Reading a nanobody's interface with a bacterial carbonic anhydrase

The starting design is a nanobody that rests all three of its CDR loops against a mostly helical patch of a bacterial carbonic anhydrase.

The target sequence: MQAKKRLIDGNQRFIDGTTTLHHQLPPHKHIKNIQDQKPFAIILGCSDSRVPIETIFDQNFGDLFIIRIAGNIVAPSQMGSVEFAISKFKTVLIVVLGHSNCGAINATIDECINKTHLSSSLHSITDRIKPSILPLINLDLPNHELMNKAVKVNIINSVKQLQSQSTIIKESMKNNKLKIIGANYSLASGMVQFLT

The starting nanobody: QVQLVESGGGLVRPGGSLRLSCAASGSTSGILFMGWYRQAPGKQRELVARITDDGEIYYADSVKGRFTISRDNAKNAVYLQMNSLKPEDTAVYYCNAWAARGLLIAYWGQGTQVTVSS

Backbone model:
Amino acid sequence: MQAKKRLIDGNQRFIDGTTTLHHQLPPHKHIKNIQDQKPFAIILGCSDSRVPIETIFDQNFGDLFIIRIAGNIVAPSQMGSVEFAISKFKTVLIVVLGHSNCGAINATIDECINKTHLSSSLHSITDRIKPSILPLINLDLPNHELMNKAVKVNIINSVKQLQSQSTIIKESMKNNKLKIIGANYSLASGMVQFLT
Amino acid sequence: QVQLVESGGGLVRPGGSLRLSCAASGSTSGILFMGWYRQAPGKQRELVARITDDGEIYYADSVKGRFTISRDNAKNAVYLQMNSLKPEDTAVYYCNAWAARGLLIAYWGQGTQVTVSS
Repeated sequence: MQAKKRLIDGNQRFIDGTTTLHHQLPPHKHIKNIQDQKPFAIILGCSDSRVPIETIFDQNFGDLFIIRIAGNIVAPSQMGSVEFAISKFKTVLIVVLGHSNCGAINATIDECINKTHLSSSLHSITDRIKPSILPLINLDLPNHELMNKAVKVNIINSVKQLQSQSTIIKESMKNNKLKIIGANYSLASGMVQFLT
Repeated sequence: QVQLVESGGGLVRPGGSLRLSCAASGSTSGILFMGWYRQAPGKQRELVARITDDGEIYYADSVKGRFTISRDNAKNAVYLQMNSLKPEDTAVYYCNAWAARGLLIAYWGQGTQVTVSS
């Protein structure tokens, strides 16, 4: 998979401190045709400020179609953004990118354990995470393991939602034109672990 | 579907040792935990030991210092070395795995009998 290899290699350069100078000049200084956008991957990631997706994968302006939301969940607008990118750019790879110590995961765990009151708008995020992580709550895990596993389960849940809840995505995957993978970024090491 | 196959149970005398093995096969991607539970006649099934995909380990208090769990990540296999066995360890031992499948799903082996008796 050439698109996946490109992300792996870029992440390795990020980890090693050997990144290229993709952003040395601002886009308006070196993009000659504003219609020249052809992202090779769609990344559904978290809004967390510690997760600079282009930097983590060492990719340039226009290389990635990025969708960010707290908890890298799939709500209707995230699904619509993915479908838009597939339709417009024929992008061949979707990555659901979660990360260690995710605040949305922590908030969902806290709501489940401590019955913390959350606003109705926050429930649009936590209600999408909660079903996938409830079985973990009952396993009496140390807090760091609970967080680690909840992050991974939520990534896989979002992958399964993308695979199952869109006719456009299902057709593209059936025809071998699209792959969807889950990935987990470590804030501590900078490494992206691909889960699927 | 994950299939779990246990082996290594049997009859031993008090103070003896057994090694249980469990191999996972089928769709083994996404396994987050593997471990062992046991159930003695008339008692509830209880967790004995658990090992995570990151290598962290939990033991029930009743077996600490006597039992050792280990995992071969390449083979998706888990092992339980049981030393200094006591009659109270007599039970059916079940291999268990939890895998991410969108939701978190538990899989169970058929169980293997361990009997500790003179």

Both chains are numbered sequentially, without an antibody numbering scheme. The nanobody's CDR1 and CDR3 lie against largely hydrophobic side chains, including the target's L136, L139 and I156, while CDR2 faces the target's charged E145, K149 and K152. Every structure and binding outcome here is computed, not measured. Each candidate modifies the incumbent, the best design so far, and is compared with it.

What happens with T52K, W98V and L104Y together? The nanobody's T52 touches the target's E145 and K149, W98 rests on target L139, and L104 meets target P135 and L136.

Prediction: The candidate binds far worse and cannot be placed reliably. A lysine near target K149 may be repelled, and valine may leave a gap, but the three effects cannot be separated.

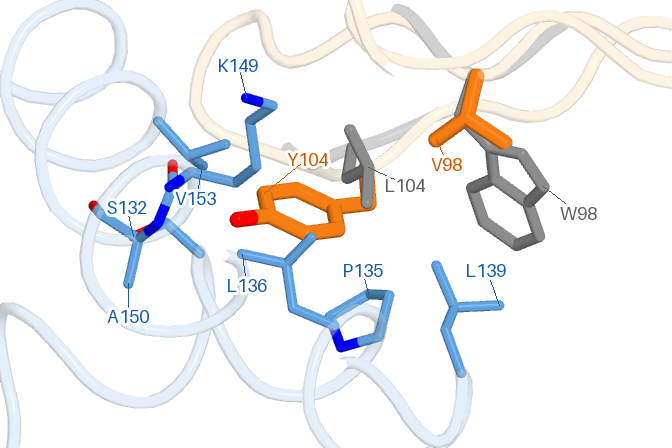
L104Y and W98V laid onto the incumbent's pose near target P135, L136 and L139, with old side chains gray, new ones orange and target residues blue. Each close-up shows one of several predicted models, with close polar atoms joined by dashes; the text goes by what most predictions agree on, which may be fewer bonds.

What about D53W, which replaces a CDR2 aspartate that forms salt bridges with the target's K149 and K152?

Prediction: Binding is far worse, with no dependable pose. Tryptophan is bulky and neutral, so it probably deprives the lysines of their charged partner and may crowd them too.

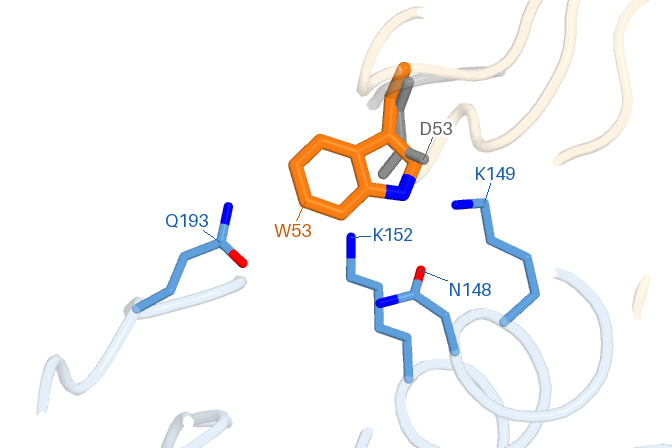
D53W laid onto the incumbent's pose beside target K149 and K152.

How does L103I fare, where the CDR3 leucine leans on the target's P131?

Prediction: It binds about as well, and the incumbent stays. Isoleucine touches target S132 instead, apparently trading one small contact for another.

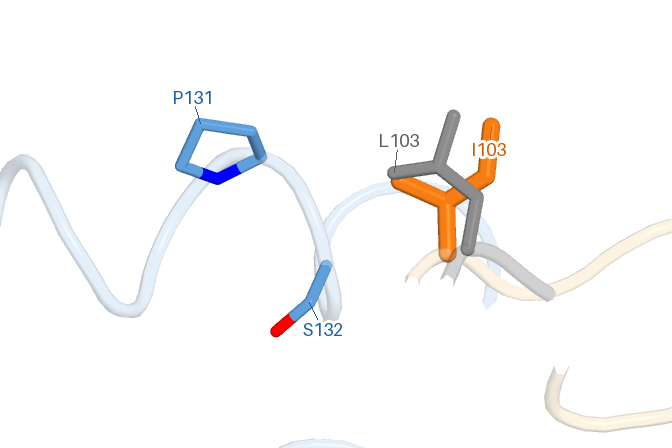
L103I beside target P131 and S132.

And L103F, which puts a ring in place of that same leucine on target P131?

Prediction: This one binds worse, and its placement is uncertain. A rigid aromatic ring may fit less readily here than a branched aliphatic side chain.

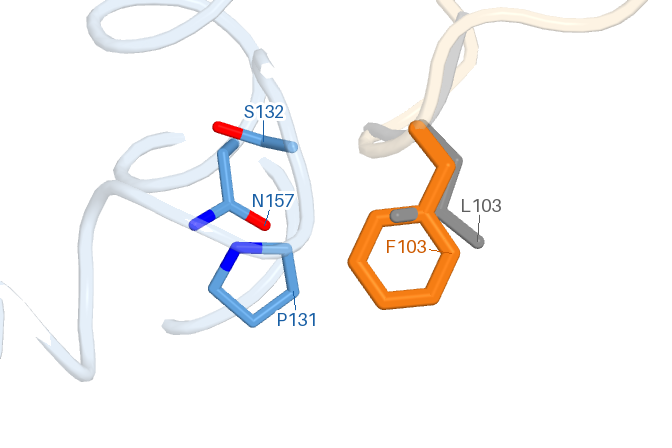
L103F near target P131, S132 and N157.

What do F33Y, D53V and R101I do together? F33 nestles among the target's L136, L139, L141 and K149, D53 pairs with target K149 and K152, and R101 grazes target I156 and K160.

Prediction: The trio binds far worse and yields no trustworthy pose. Losing the aspartate is a plausible cause, given D53W, though the other changes may contribute.

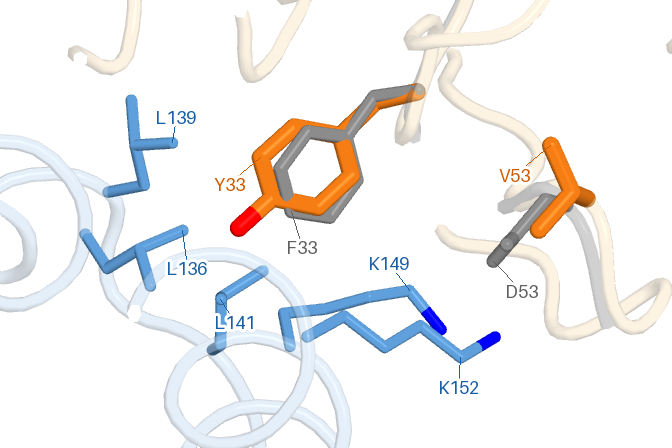
F33Y and D53V laid onto the incumbent's pose near target L136, L139, L141, K149 and K152.

What comes of T52S, which removes a methyl group from the threonine lying against the target's E145 and K149?

Prediction: The candidate binds better and becomes the incumbent. S52 makes a hydrogen bond to target E145, perhaps because its hydroxyl can turn more freely without the methyl.

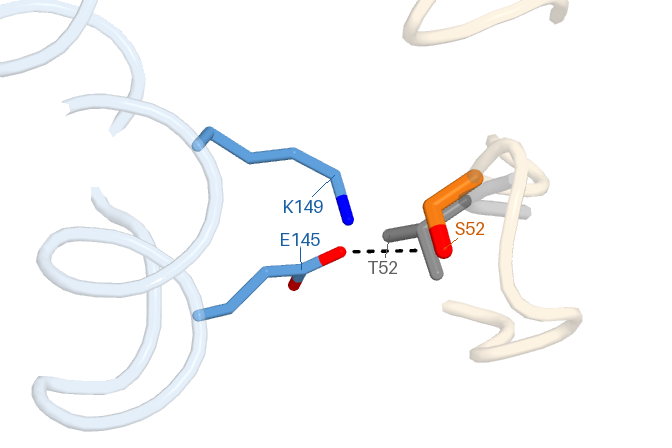
T52S next to target E145 and K149.

Does L103V, a shortening of the leucine on target P131, make a difference?

Prediction: Binding is essentially unchanged, so leucine stays. Like isoleucine, valine touches target S132, suggesting that this position accepts several aliphatic shapes.

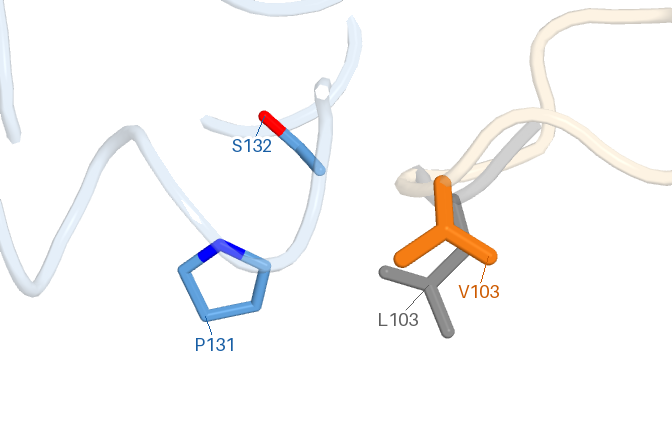
L103V beside target P131 and S132.

How do S52G, W98G and G102R fare as a set? S52 hydrogen bonds to the target's E145, W98 covers target L139, and G102 lies in loose contact with target S132, V153, I156, N157 and K160.

Prediction: They give far worse binding and no clear pose. The glycines remove a hydroxyl and a large ring, while arginine brings positive charge near target K160. Any of these could be responsible.

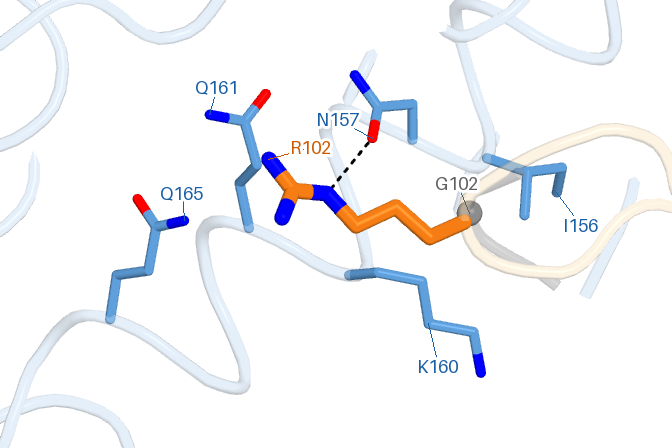
G102R near target I156, N157, K160 and Q161.

What about G30I, D54T and R101Q? G30 in CDR1 has no steady contact, D54 forms a salt bridge with the target's K149, and R101 only brushes target I156 and K160.

Prediction: This combination binds better, and all three changes carry forward. I30 reaches target I156 and L195, T54 hydrogen bonds to target K149, and Q101 remains peripheral. The nanobody's E56 gains a salt bridge with target K149 but loses contact with target H144. Added hydrophobic contact may help, as may less negative charge near target E145, but no single change can take the credit.

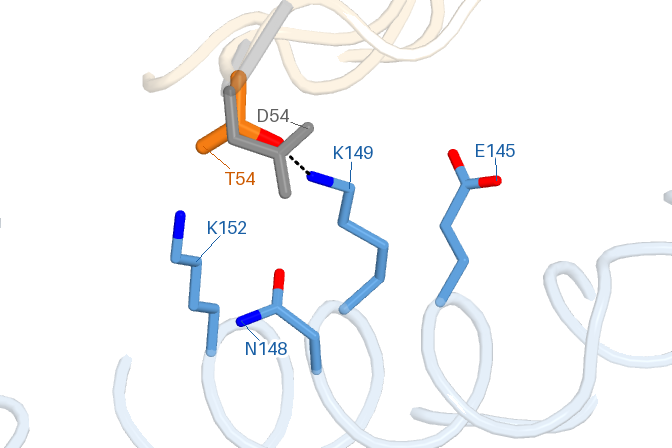
D54T among target E145, N148, K149 and K152.

What follows from L32G, R50Y and D53G? L32 lies against the target's K149, R50 hydrogen bonds to the backbone of target L139, and D53 bridges target K149 and K152.

Prediction: Far worse binding results, and the model cannot settle on a pose. All three side chains that made those contacts are gone, so the blame cannot be assigned.

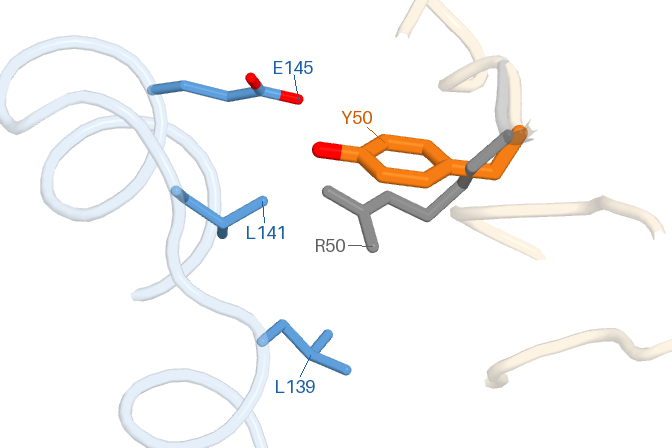
R50Y laid onto the incumbent's pose near target L139, L141 and E145.

What does R50T do alone, replacing the arginine that reaches the backbone of target L139?

Prediction: It binds far worse, with no reliable placement. Threonine is probably too short to make that hydrogen bond, and it also removes a positive charge near target E145.

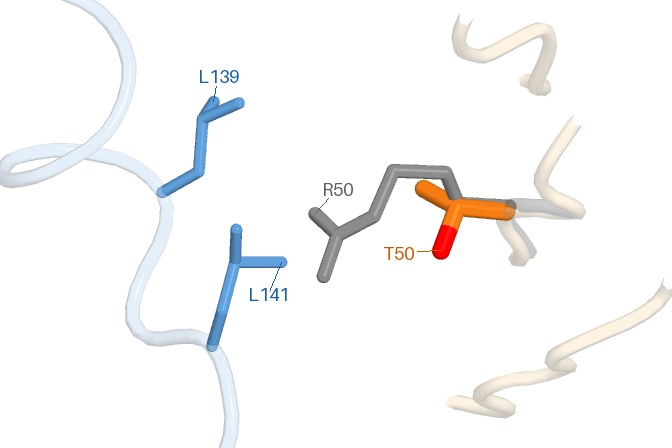
R50T laid onto the incumbent's pose near target L139 and L141.

How does G102W fare, where the CDR3 glycine skims the target's V153, I156, N157 and K160?

Prediction: Binding stays about level, and glycine is kept. Tryptophan hydrogen bonds to target N157 and lies across target N157, K160, Q161 and S164, while the nanobody's L103 shifts from target P131 to S132. The added contacts bring no clear benefit.

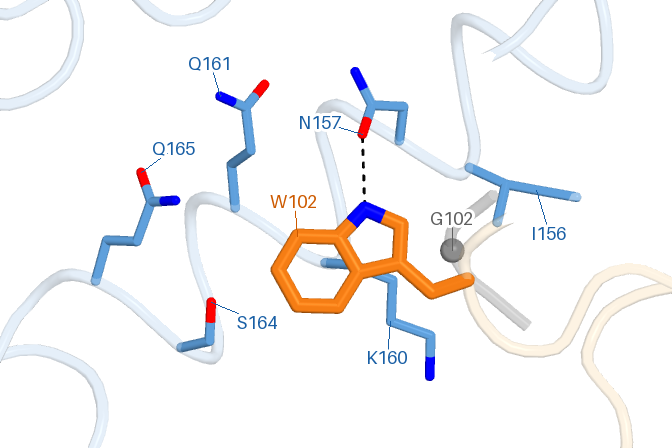
G102W beside target N157, K160, Q161 and S164.

And G102F, at the same glycine next to target N157 and K160?

Prediction: The candidate binds worse. Phenylalanine rests only on target K160. Bulk may carry a cost on this polar surface that tryptophan offsets with its hydrogen bond and broader contact, while phenylalanine cannot.

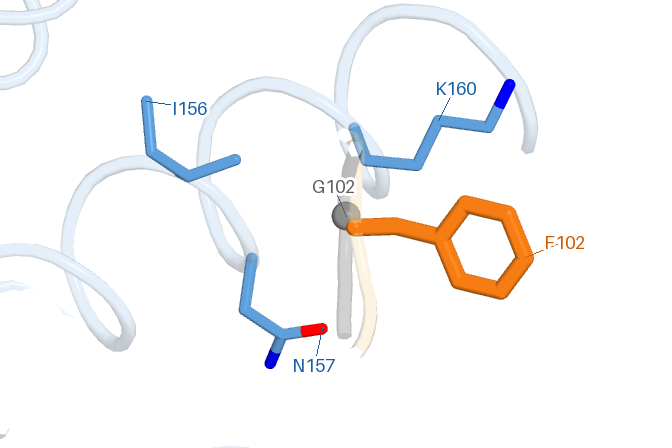
G102F near target I156, N157 and K160.

What about L104F, enlarging the leucine that sits on the target's P135 and L136?

Prediction: It binds much like the incumbent, which remains. F104 keeps those contacts, adds target L139 and V153, and forms a backbone hydrogen bond with target S132. The nanobody's A100 also touches target V153. The contacts do not explain the lack of gain.

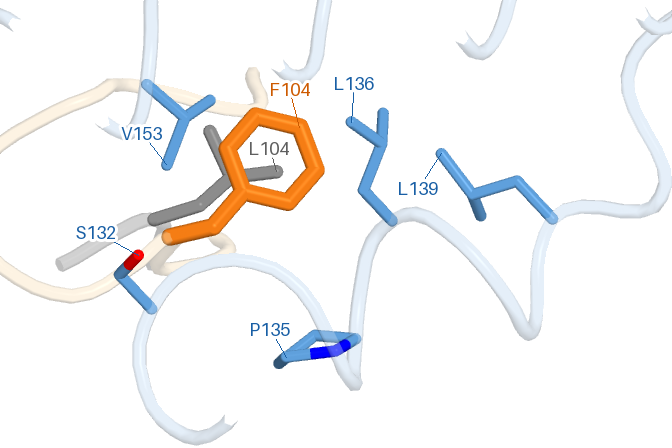
L104F among target S132, P135, L136, L139 and V153.

What happens with F33I, where the CDR1 ring touches the target's L136, L139, L141 and K149?

Prediction: Binding is better, and this becomes the incumbent. I33 touches only target L141, but its neighbors adjust. L32 reaches target K152, and S52 and T54 hydrogen bond to target E145, while T54 and E56 give up their bonds to target K149. The smaller side chain may let the loops settle more comfortably.

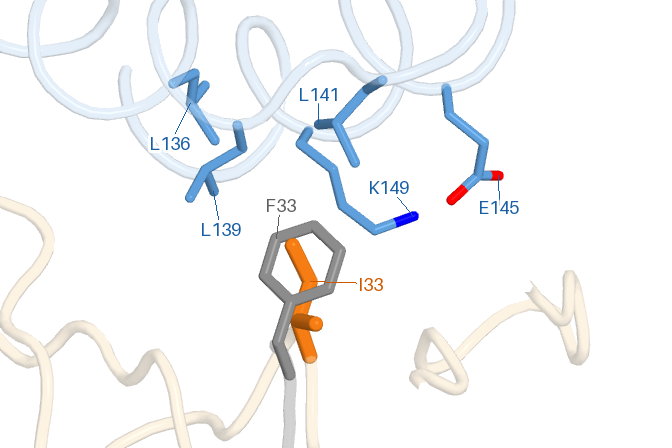
F33I near target L136, L139, L141, E145 and K149.

The best design overall carries G30I, F33I, T52S, D54T and R101Q. It is predicted to bind far better than the start, with a confidently modelled interface.

The final nanobody: QVQLVESGGGLVRPGGSLRLSCAASGSTSIILIMGWYRQAPGKQRELVARISDTGEIYYADSVKGRFTISRDNAKNAVYLQMNSLKPEDTAVYYCNAWAAQGLLIAYWGQGTQVTVSS

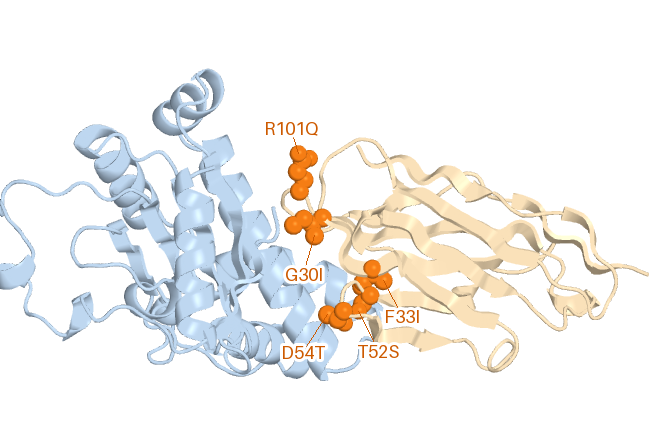
The final complex, with the target pale blue, the nanobody pale orange and the side chains that differ from the start as orange spheres.

Against this target, the predictions favor a CDR2 with arginine at 50 to reach the backbone of target L139, aspartate at 53 for target K149 and K152, and small hydroxyl side chains at 52 and 54 facing target E145. The evidence is firmest at 50, 52 and 53, where changes were tested alone.

Around that polar center, they favor hydrophobic side chains on the nanobody: isoleucine at 33 against target L141, leucine or phenylalanine at 104 on target P135 and L136, and an aliphatic residue at 103. I30 on target I156, L32 on the target lysines and W98 on target L139 also belong to the best design, though none was tested alone. The predictions argue against replacing R50 or D53, against phenylalanine at 102 or 103, and against assuming that more contact means a better fit.